Student: The target is a D-alanine--D-alanine ligase family protein from Rathayibacter, and the binder is an 88-residue minibinder. What surface does the binder cover? The sequence shown may be one domain of the target.
Target: MLIEQFVVGTEVAVGVLDLGDGPFALPPVEIEPVEGRYTFEARYNAGETRFYTPARLADEVLAEVSRVAVAVHEVLGLRHLSRIDFIVDAAGQPWFFDANVLPGMTETSTVPQAIEASGRYLGDVYSNLARLAATH
Starting binder: MEITHNGTTYDVAVFEGPGVYMHIAISDELLVVAYFELNEDGTYTETALFFDENRRELGDAVEDIVESEDDFMEALEEAVERGERLLQ

In silico complex, binder last:
Amino acid sequence: MLIEQFVVGTEVAVGVLDLGDGPFALPPVEIEPVEGRYTFEARYNAGETRFYTPARLADEVLAEVSRVAVAVHEVLGLRHLSRIDFIVDAAGQPWFFDANVLPGMTETSTVPQAIEASGRYLGDVYSNLARLAATH
Amino acid sequence: MEITHNGTTYDVAVFEGPGVYMHIAISDELLVVAYFELNEDGTYTETALFFDENRRELGDAVEDIVESEDDFMEALEEAVERGERLLQ
Repeated sequence: MLIEQFVVGTEVAVGVLDLGDGPFALPPVEIEPVEGRYTFEARYNAGETRFYTPARLADEVLAEVSRVAVAVHEVLGLRHLSRIDFIVDAAGQPWFFDANVLPGMTETSTVPQAIEASGRYLGDVYSNLARLAATH
Repeated sequence: MEITHNGTTYDVAVFEGPGVYMHIAISDELLVVAYFELNEDGTYTETALFFDENRRELGDAVEDIVESEDDFMEALEEAVERGERLLQ
């Protein structure tokens, strides 16, 4: 039987936004699944998964995961808006596992929360993105 | 590109990625985002978001199913109409 190894740690999503001056990381968002119990009502509620913005990690870990997220966005040639997903282990090492272009706005999703945590309004971000498209 | 609805002209910006499209229709009074995500059966789930002249949230987001990419512009126009009703 093959036993797969996986990284144990904190799941973190980092939105990467580029409003015309180059990409930058939004505050990292921690994703904590509800532990121990599942109820019918909990499965229907948008709050089944807990989010913490910024993630409950040391400042130097937050800075490192942010730096890596921007690097992944650039290496993959992504534009405008992406979400880069990590597991951050107990030593504070980020492990990249997924990248999403135009991450979902249909969910209790991490990117809208990160945008607001950065002191921005969602409508202003969309307005800026539309303006960028007009100039190119 | 542009659309005109009830005498108001909206500039439309389109963004796309793998299995996802985002259309933003914008005028002085209204900003509408129609976000289309590809489903396993080949349809798309549309989420529409609405923002007022100060670019603050207007009403609740709405969701719908869109059959194909050929229907995106019609779906955007329907979202614009809904946004205009929210302004009233």

Tutor: Mostly a greasy surface with polar edges. One side is helical and includes the target's Leu122, Gly123, Asp124, Tyr126, Ser127, Leu129, Ala130 and Ala133. The other is a loop running from Leu102 through Pro103, Gly104 and Met105 to Thr106, with Val101 just before it and His80 nearby. The binder lays a set of strands across this, and a loop around Arg55 and Arg56 reaches the target's Tyr121 and Asp124. Nothing here has been tested at the bench: the structures, and every statement about binding, come from computation.

Student: Start with Val20Pro. What does Val20 do in the starting design?

Tutor: Val20 sits in the binder's third strand, with its small hydrophobic side chain against the target's Leu102. The Val20Pro variant is a poorer predicted binder, so the starting design remains the reference. Pro20 makes only marginal contact with the target's Val101 and Leu102, and the binder's Tyr35 also loses its packing on Leu102. Proline fits poorly within a strand, which probably costs this hydrophobic contact.

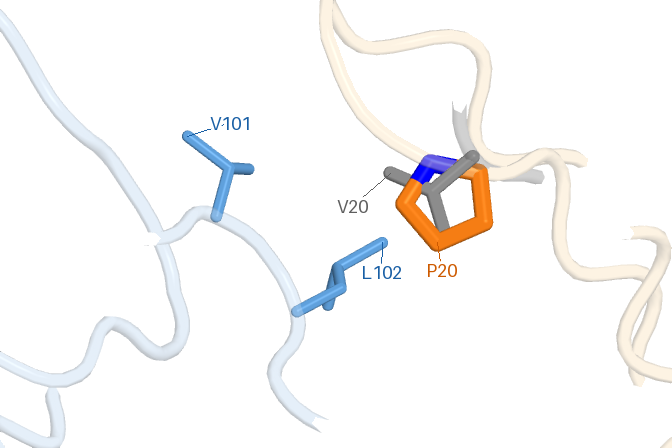
Val20Pro beside the target's Val101 and Leu102, with the old side chain in gray, the new one in orange and the target's residues in blue. Here and below, any dashes link polar atoms that lie close in one sampled model; the description keeps to bonds found in a majority of the models.

Student: Next is Tyr35Arg, in the fourth strand. Tyr35 looks busy already.

Tutor: It is. Its side chain hydrogen-bonds to the backbone of the target's Leu102, Pro103 and Gly104, and it packs against Leu102, Gly104 and Met105. With arginine there, the variant is a better predicted binder and becomes the new reference. Arg35 keeps a hydrogen bond to the backbone of Leu102 and rests on Gly104, while the binder's Leu49 now reaches Met105. The contacts at position 35 are fewer, so they don't explain the gain.

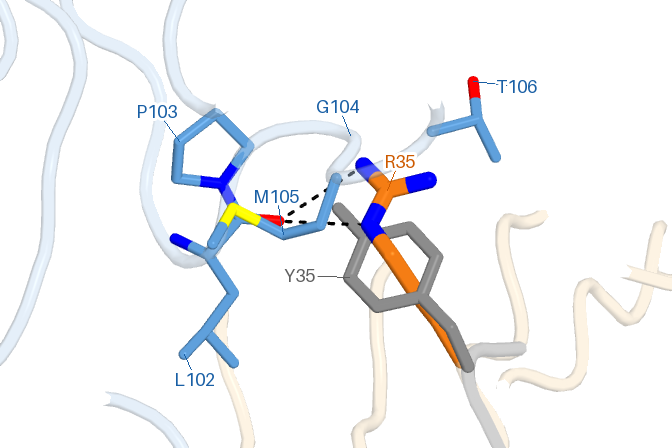
Tyr35Arg beside the target's Leu102, Pro103, Gly104, Met105 and Thr106.

Student: Then Phe51Ile, which swaps one hydrophobic residue for another. What does the phenylalanine touch?

Tutor: Phe51, in the fifth strand, packs on the target's Leu122, Gly123 and Tyr126. The substitution is predicted to destabilize the complex severely, and the reference stands. The model no longer places the binder with confidence, so no new contacts can be read. Isoleucine is still greasy but is smaller and lacks an aromatic ring, so this spot likely depends on the size or aromaticity of phenylalanine.

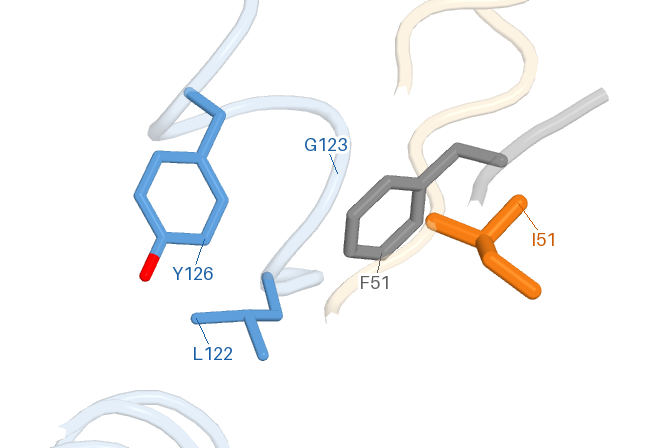
Phe51Ile laid onto the earlier design's pose, beside the target's Leu122, Gly123 and Tyr126.

Student: The next variant is a pair, Ile26Glu/Asp60Arg. Where are these two residues?

Tutor: Ile26 is in the third strand and packs on the target's Ser127, a polar partner for a greasy side chain. Asp60 is in a loop with no steady contact to the target. Together, the two substitutions are predicted to stabilize the complex, and the pair is carried forward as the reference. Glu26 stays against Ser127 and adds a hydrogen bond to it, whereas Arg60 still has no steady contact. Elsewhere in the binder, Phe15 picks up the target's Ala130 and Leu31 picks up Gly123. A polar side chain facing Ser127 is a plausible contributor, but the pair can't show how much each substitution adds.

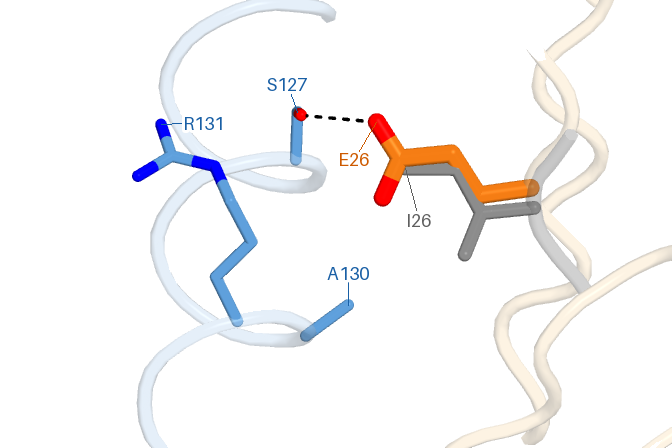
Ile26Glu beside the target's Ser127, Ala130 and Arg131.

Student: Glu26Ile/Arg35Tyr puts two starting residues back and leaves Arg60 in place. What do they give up?

Tutor: Glu26 gives up its hydrogen bond to the target's Ser127. Arg35 by now hydrogen-bonds to the backbone of Leu102 and Pro103 and packs on Pro103, Gly104 and Met105. The double reversion is a poorer predicted binder, and the reference is unchanged. Ile26 still packs on Ser127, and Tyr35 recovers Leu102 while keeping the backbone hydrogen bonds. Yet the binder's Phe15, Leu31 and Val33 lose contacts with the target's Ala130, Gly123 and Met105 respectively. The result agrees with the earlier gain from Tyr35Arg, though it can't divide the loss between the two positions.

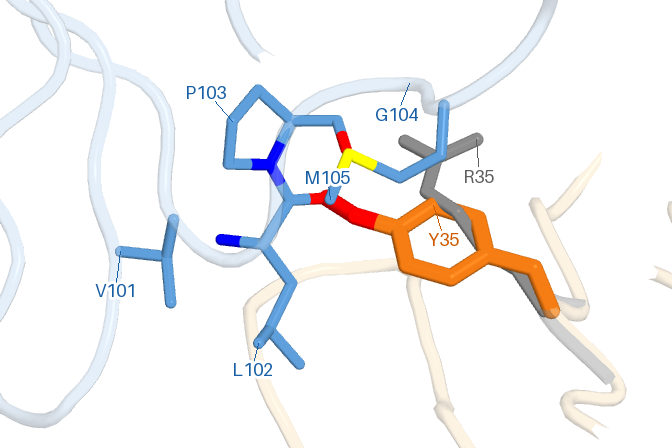
Arg35Tyr beside the target's Val101, Leu102, Pro103, Gly104 and Met105.

Student: What about Arg55His, out in the loop?

Tutor: Arg55 packs on the target's Gly123 and Asp124. Changing it to histidine leaves predicted binding essentially level, so the substitution isn't carried forward. His55 keeps both neighbors, adds Ser127 and hydrogen-bonds to Asp124, while the binder's Arg60 forms a salt bridge with the target's Glu107. Those additions bring no visible benefit. The site seems to tolerate either polar side chain.

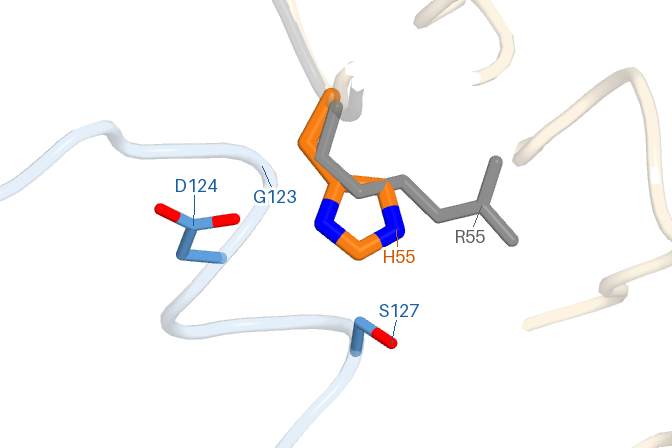
Arg55His beside the target's Gly123, Asp124 and Ser127.

Student: Gly17Trp is a drastic change in size. Does Gly17 touch anything?

Tutor: Hardly: it only grazes the target's Val101 and Leu102 from the second strand. The tryptophan variant is a poorer predicted binder, and the reference holds. Trp17 does pack on both of those residues, but the neighboring Pro18 loses its own contact with Val101. The large ring may simply crowd a spot that suits a tiny residue.

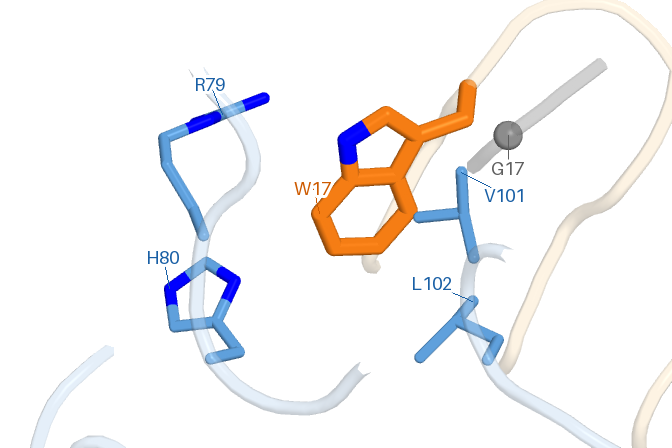
Gly17Trp beside the target's Arg79, His80, Val101 and Leu102.

Student: Arg56Lys keeps the positive charge. What does Arg56 hold on to?

Tutor: It packs on the target's Tyr121 and forms a salt bridge with Asp124. The lysine variant is predicted to bind about as well as the reference, which stays in place. Lys56 still packs on Tyr121, but the salt bridge no longer appears. Perhaps the retained charge near Asp124 is enough.

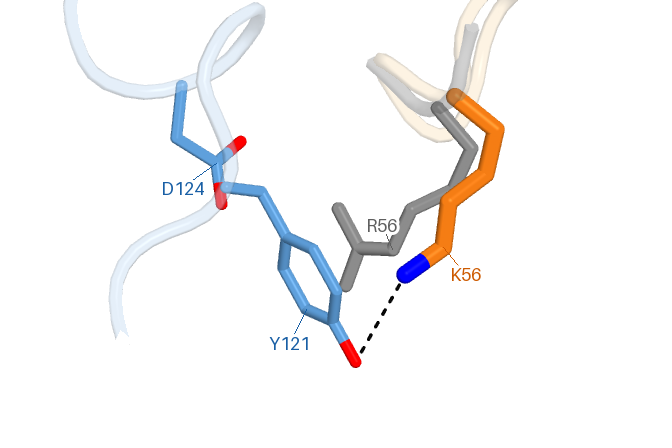
Arg56Lys beside the target's Tyr121 and Asp124.

Student: Now histidine goes in at two places, Phe51His/Arg55His.

Tutor: The contacts at stake are those of Phe51 with the target's Leu122, Gly123 and Tyr126, and those of Arg55 with Gly123 and Asp124. This variant is a far poorer predicted binder, with no trustworthy pose to read, and the reference is kept. Arg55His alone changes little, so the loss most likely comes from position 51. Histidine has a ring, but it is smaller and more polar than phenylalanine, a poor match for a greasy contact.

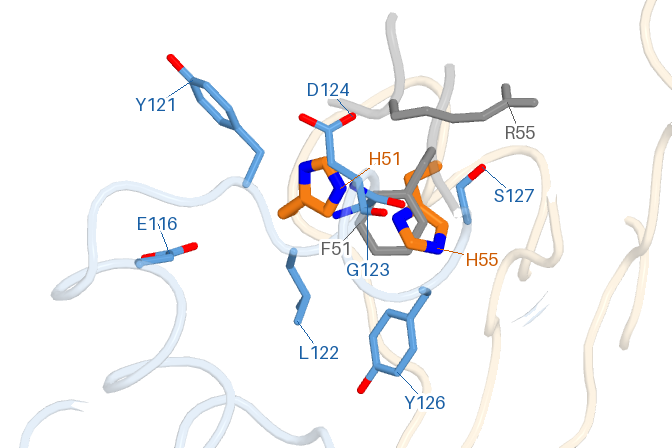
Phe51His/Arg55His laid onto the earlier design's pose, beside the target's Glu116, Tyr121, Leu122, Gly123, Asp124, Tyr126 and Ser127.

Student: Leu49Tyr is also in the fifth strand. Could a tyrosine there gain a hydrogen bond?

Tutor: Leu49 packs on the target's Met105, and Tyr49 does gain hydrogen bonds, to the backbone of Met105 and Thr106, while still packing on Met105. Even so, the substitution is predicted to destabilize the complex, and the reference remains. The binder's Thr47 loses its contact with Met105, perhaps because the bulkier tyrosine disturbs the packing there.

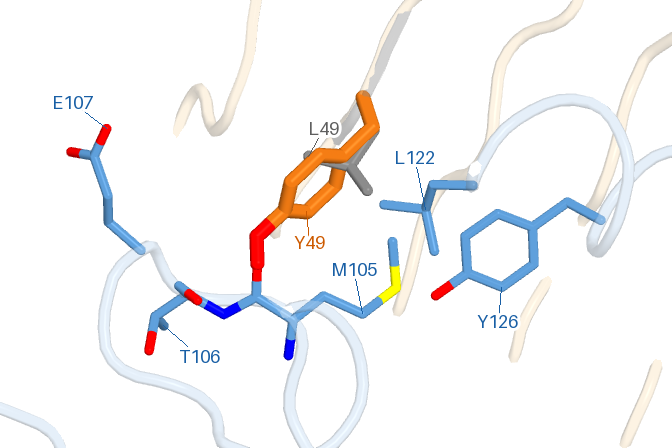
Leu49Tyr beside the target's Met105, Thr106, Glu107, Leu122 and Tyr126.

Student: Ile24Thr/Leu31Trp changes two neighboring strands. What do the old residues do?

Tutor: Ile24 packs on the target's Tyr126 and Ala130, and Leu31 packs on Gly123 and Ser127. With both replaced, predicted binding falls sharply; the reference doesn't change. The pose is too uncertain to give contacts. Threonine is more polar than isoleucine and tryptophan much bulkier than leucine, so either could be at fault, and this variant can't say which.

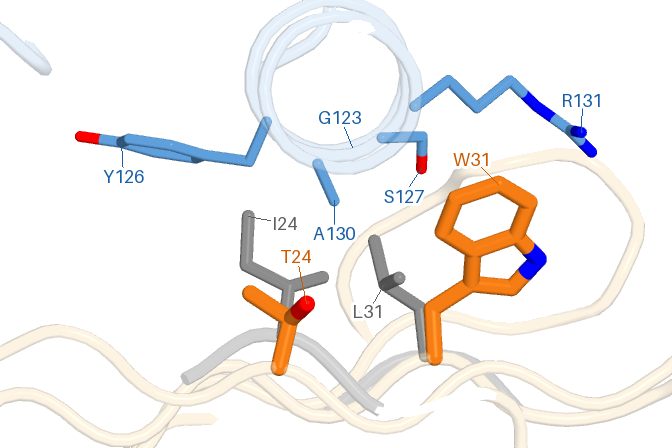
Ile24Thr/Leu31Trp beside the target's Gly123, Tyr126, Ser127, Ala130 and Arg131.

Student: Then Ile24Glu tests position 24 by itself, against the same Tyr126 and Ala130.

Tutor: And it is a far poorer predicted binder, again without a reliable pose, so the reference stays. A charged side chain probably can't replace isoleucine against that hydrophobic patch. Glutamate is therefore predicted to be ruinous here, although the share of Ile24Thr in the previous loss stays open.

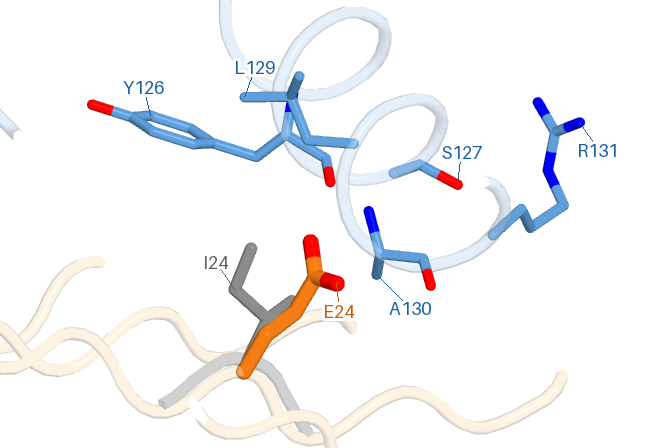
Ile24Glu laid onto the earlier design's pose, beside the target's Tyr126, Ser127, Leu129, Ala130 and Arg131.

Student: Arg35Glu reverses the charge at position 35. What happens to the arginine's hydrogen bonds with the backbone of Leu102 and Pro103?

Tutor: They go, and the variant is a poorer predicted binder, leaving the reference as it was. Glu35 packs on the target's Gly104 and hydrogen-bonds to the backbone of Met105 instead. Several of the binder's other contacts slip too: Phe15 with His80, Leu31 with Gly123, and Val33 with Met105. Arginine is thus favored over both tyrosine and glutamate, and its positive charge is one feature that neither shares.

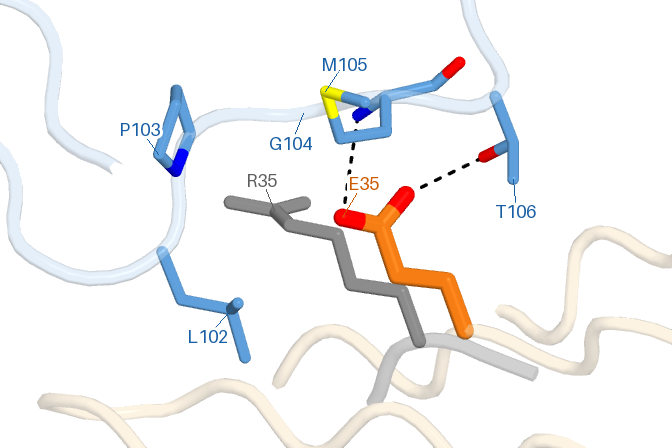
Arg35Glu beside the target's Leu102, Pro103, Gly104, Met105 and Thr106.

Student: Phe15Leu trims a ring in the second strand. How much does Phe15 cover?

Tutor: A good deal: the target's His80, Leu102, Leu129, Ala130 and Ala133. The leucine variant is a better predicted binder and becomes the new reference. Leu15 keeps His80, Leu102 and Ala133 but gives up Leu129 and Ala130. Fewer contacts don't account for a gain, though a smaller greasy side chain may fit this pocket with less crowding.

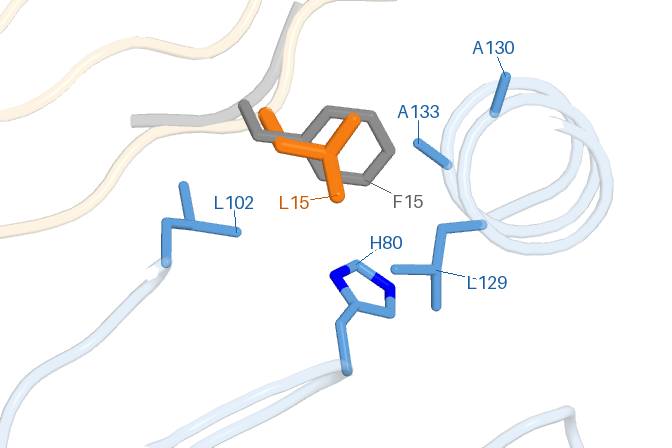
Phe15Leu beside the target's His80, Leu102, Leu129, Ala130 and Ala133.

Student: Val20Tyr/Met22Lys alters two residues of the third strand. Which target residues do they meet?

Tutor: Val20 packs on Leu102, and Met22 on Leu102, Met105 and Tyr126. The double substitution is predicted to destabilize the complex badly, and the reference is retained. No dependable pose remains. Putting lysine's charge among greasy neighbors is a likely problem, but the tyrosine may share the blame.

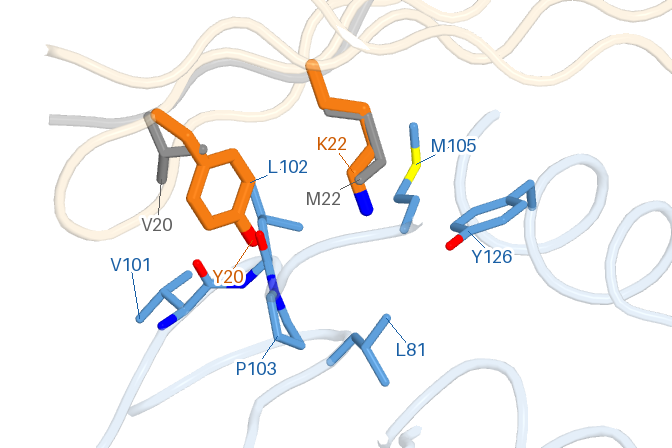
Val20Tyr/Met22Lys laid onto the earlier design's pose, beside the target's Leu81, Val101, Leu102, Pro103, Met105 and Tyr126.

Student: Leu15Ser shrinks position 15 further and makes it polar.

Tutor: Leu15 is the residue that packs on His80, Leu102 and Ala133. The serine variant is a poorer predicted binder, so the reference keeps its leucine. Ser15 touches only Leu102. Serine is probably too small and too polar to fill the space.

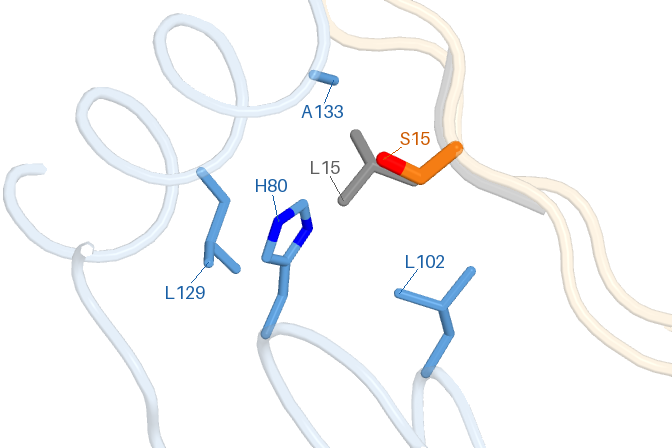
Leu15Ser beside the target's His80, Leu102, Leu129 and Ala133.

Student: Which design comes out on top overall?

Tutor: The one carrying Phe15Leu, Ile26Glu, Tyr35Arg and Asp60Arg, which is a far better predicted binder than the starting design.
Final binder: MEITHNGTTYDVAVLEGPGVYMHIAESDELLVVARFELNEDGTYTETALFFDENRRELGRAVEDIVESEDDFMEALEEAVERGERLLQ

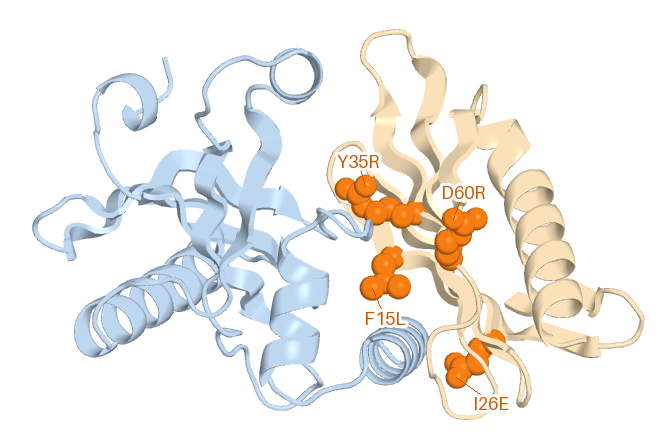
The whole final complex, with the target in pale blue, the binder in pale orange and the side chains that differ from the start as orange spheres.

Student: So what does this target want from a binder?

Tutor: The predictions favor a greasy core with polar groups at chosen points. Position 51 needs phenylalanine against the target's Leu122, Gly123 and Tyr126; isoleucine fails there, and histidine very probably does too. Position 24 needs a hydrophobic side chain such as isoleucine against Tyr126 and Ala130, and certainly not glutamate. Position 15 favors leucine, with phenylalanine less good and serine too slight. At position 20, valine against Leu102 is preferred to proline, and leucine at 49 is preferred to tyrosine.

Student: And the polar positions?

Tutor: Arginine is the favored choice at 35, beside the loop from Leu102 to Met105. Glutamate at 26 suits Ser127, but its benefit is never separated from changes made alongside it. Positions 55 and 56 are forgiving: histidine serves at the first and lysine at the second. What the predictions advise against is charge in the greasy core and bulk where space is short, as at Gly17. They also warn against counting contacts, since tryptophan at 17 and tyrosine at 49 both gain some and still come out poorer.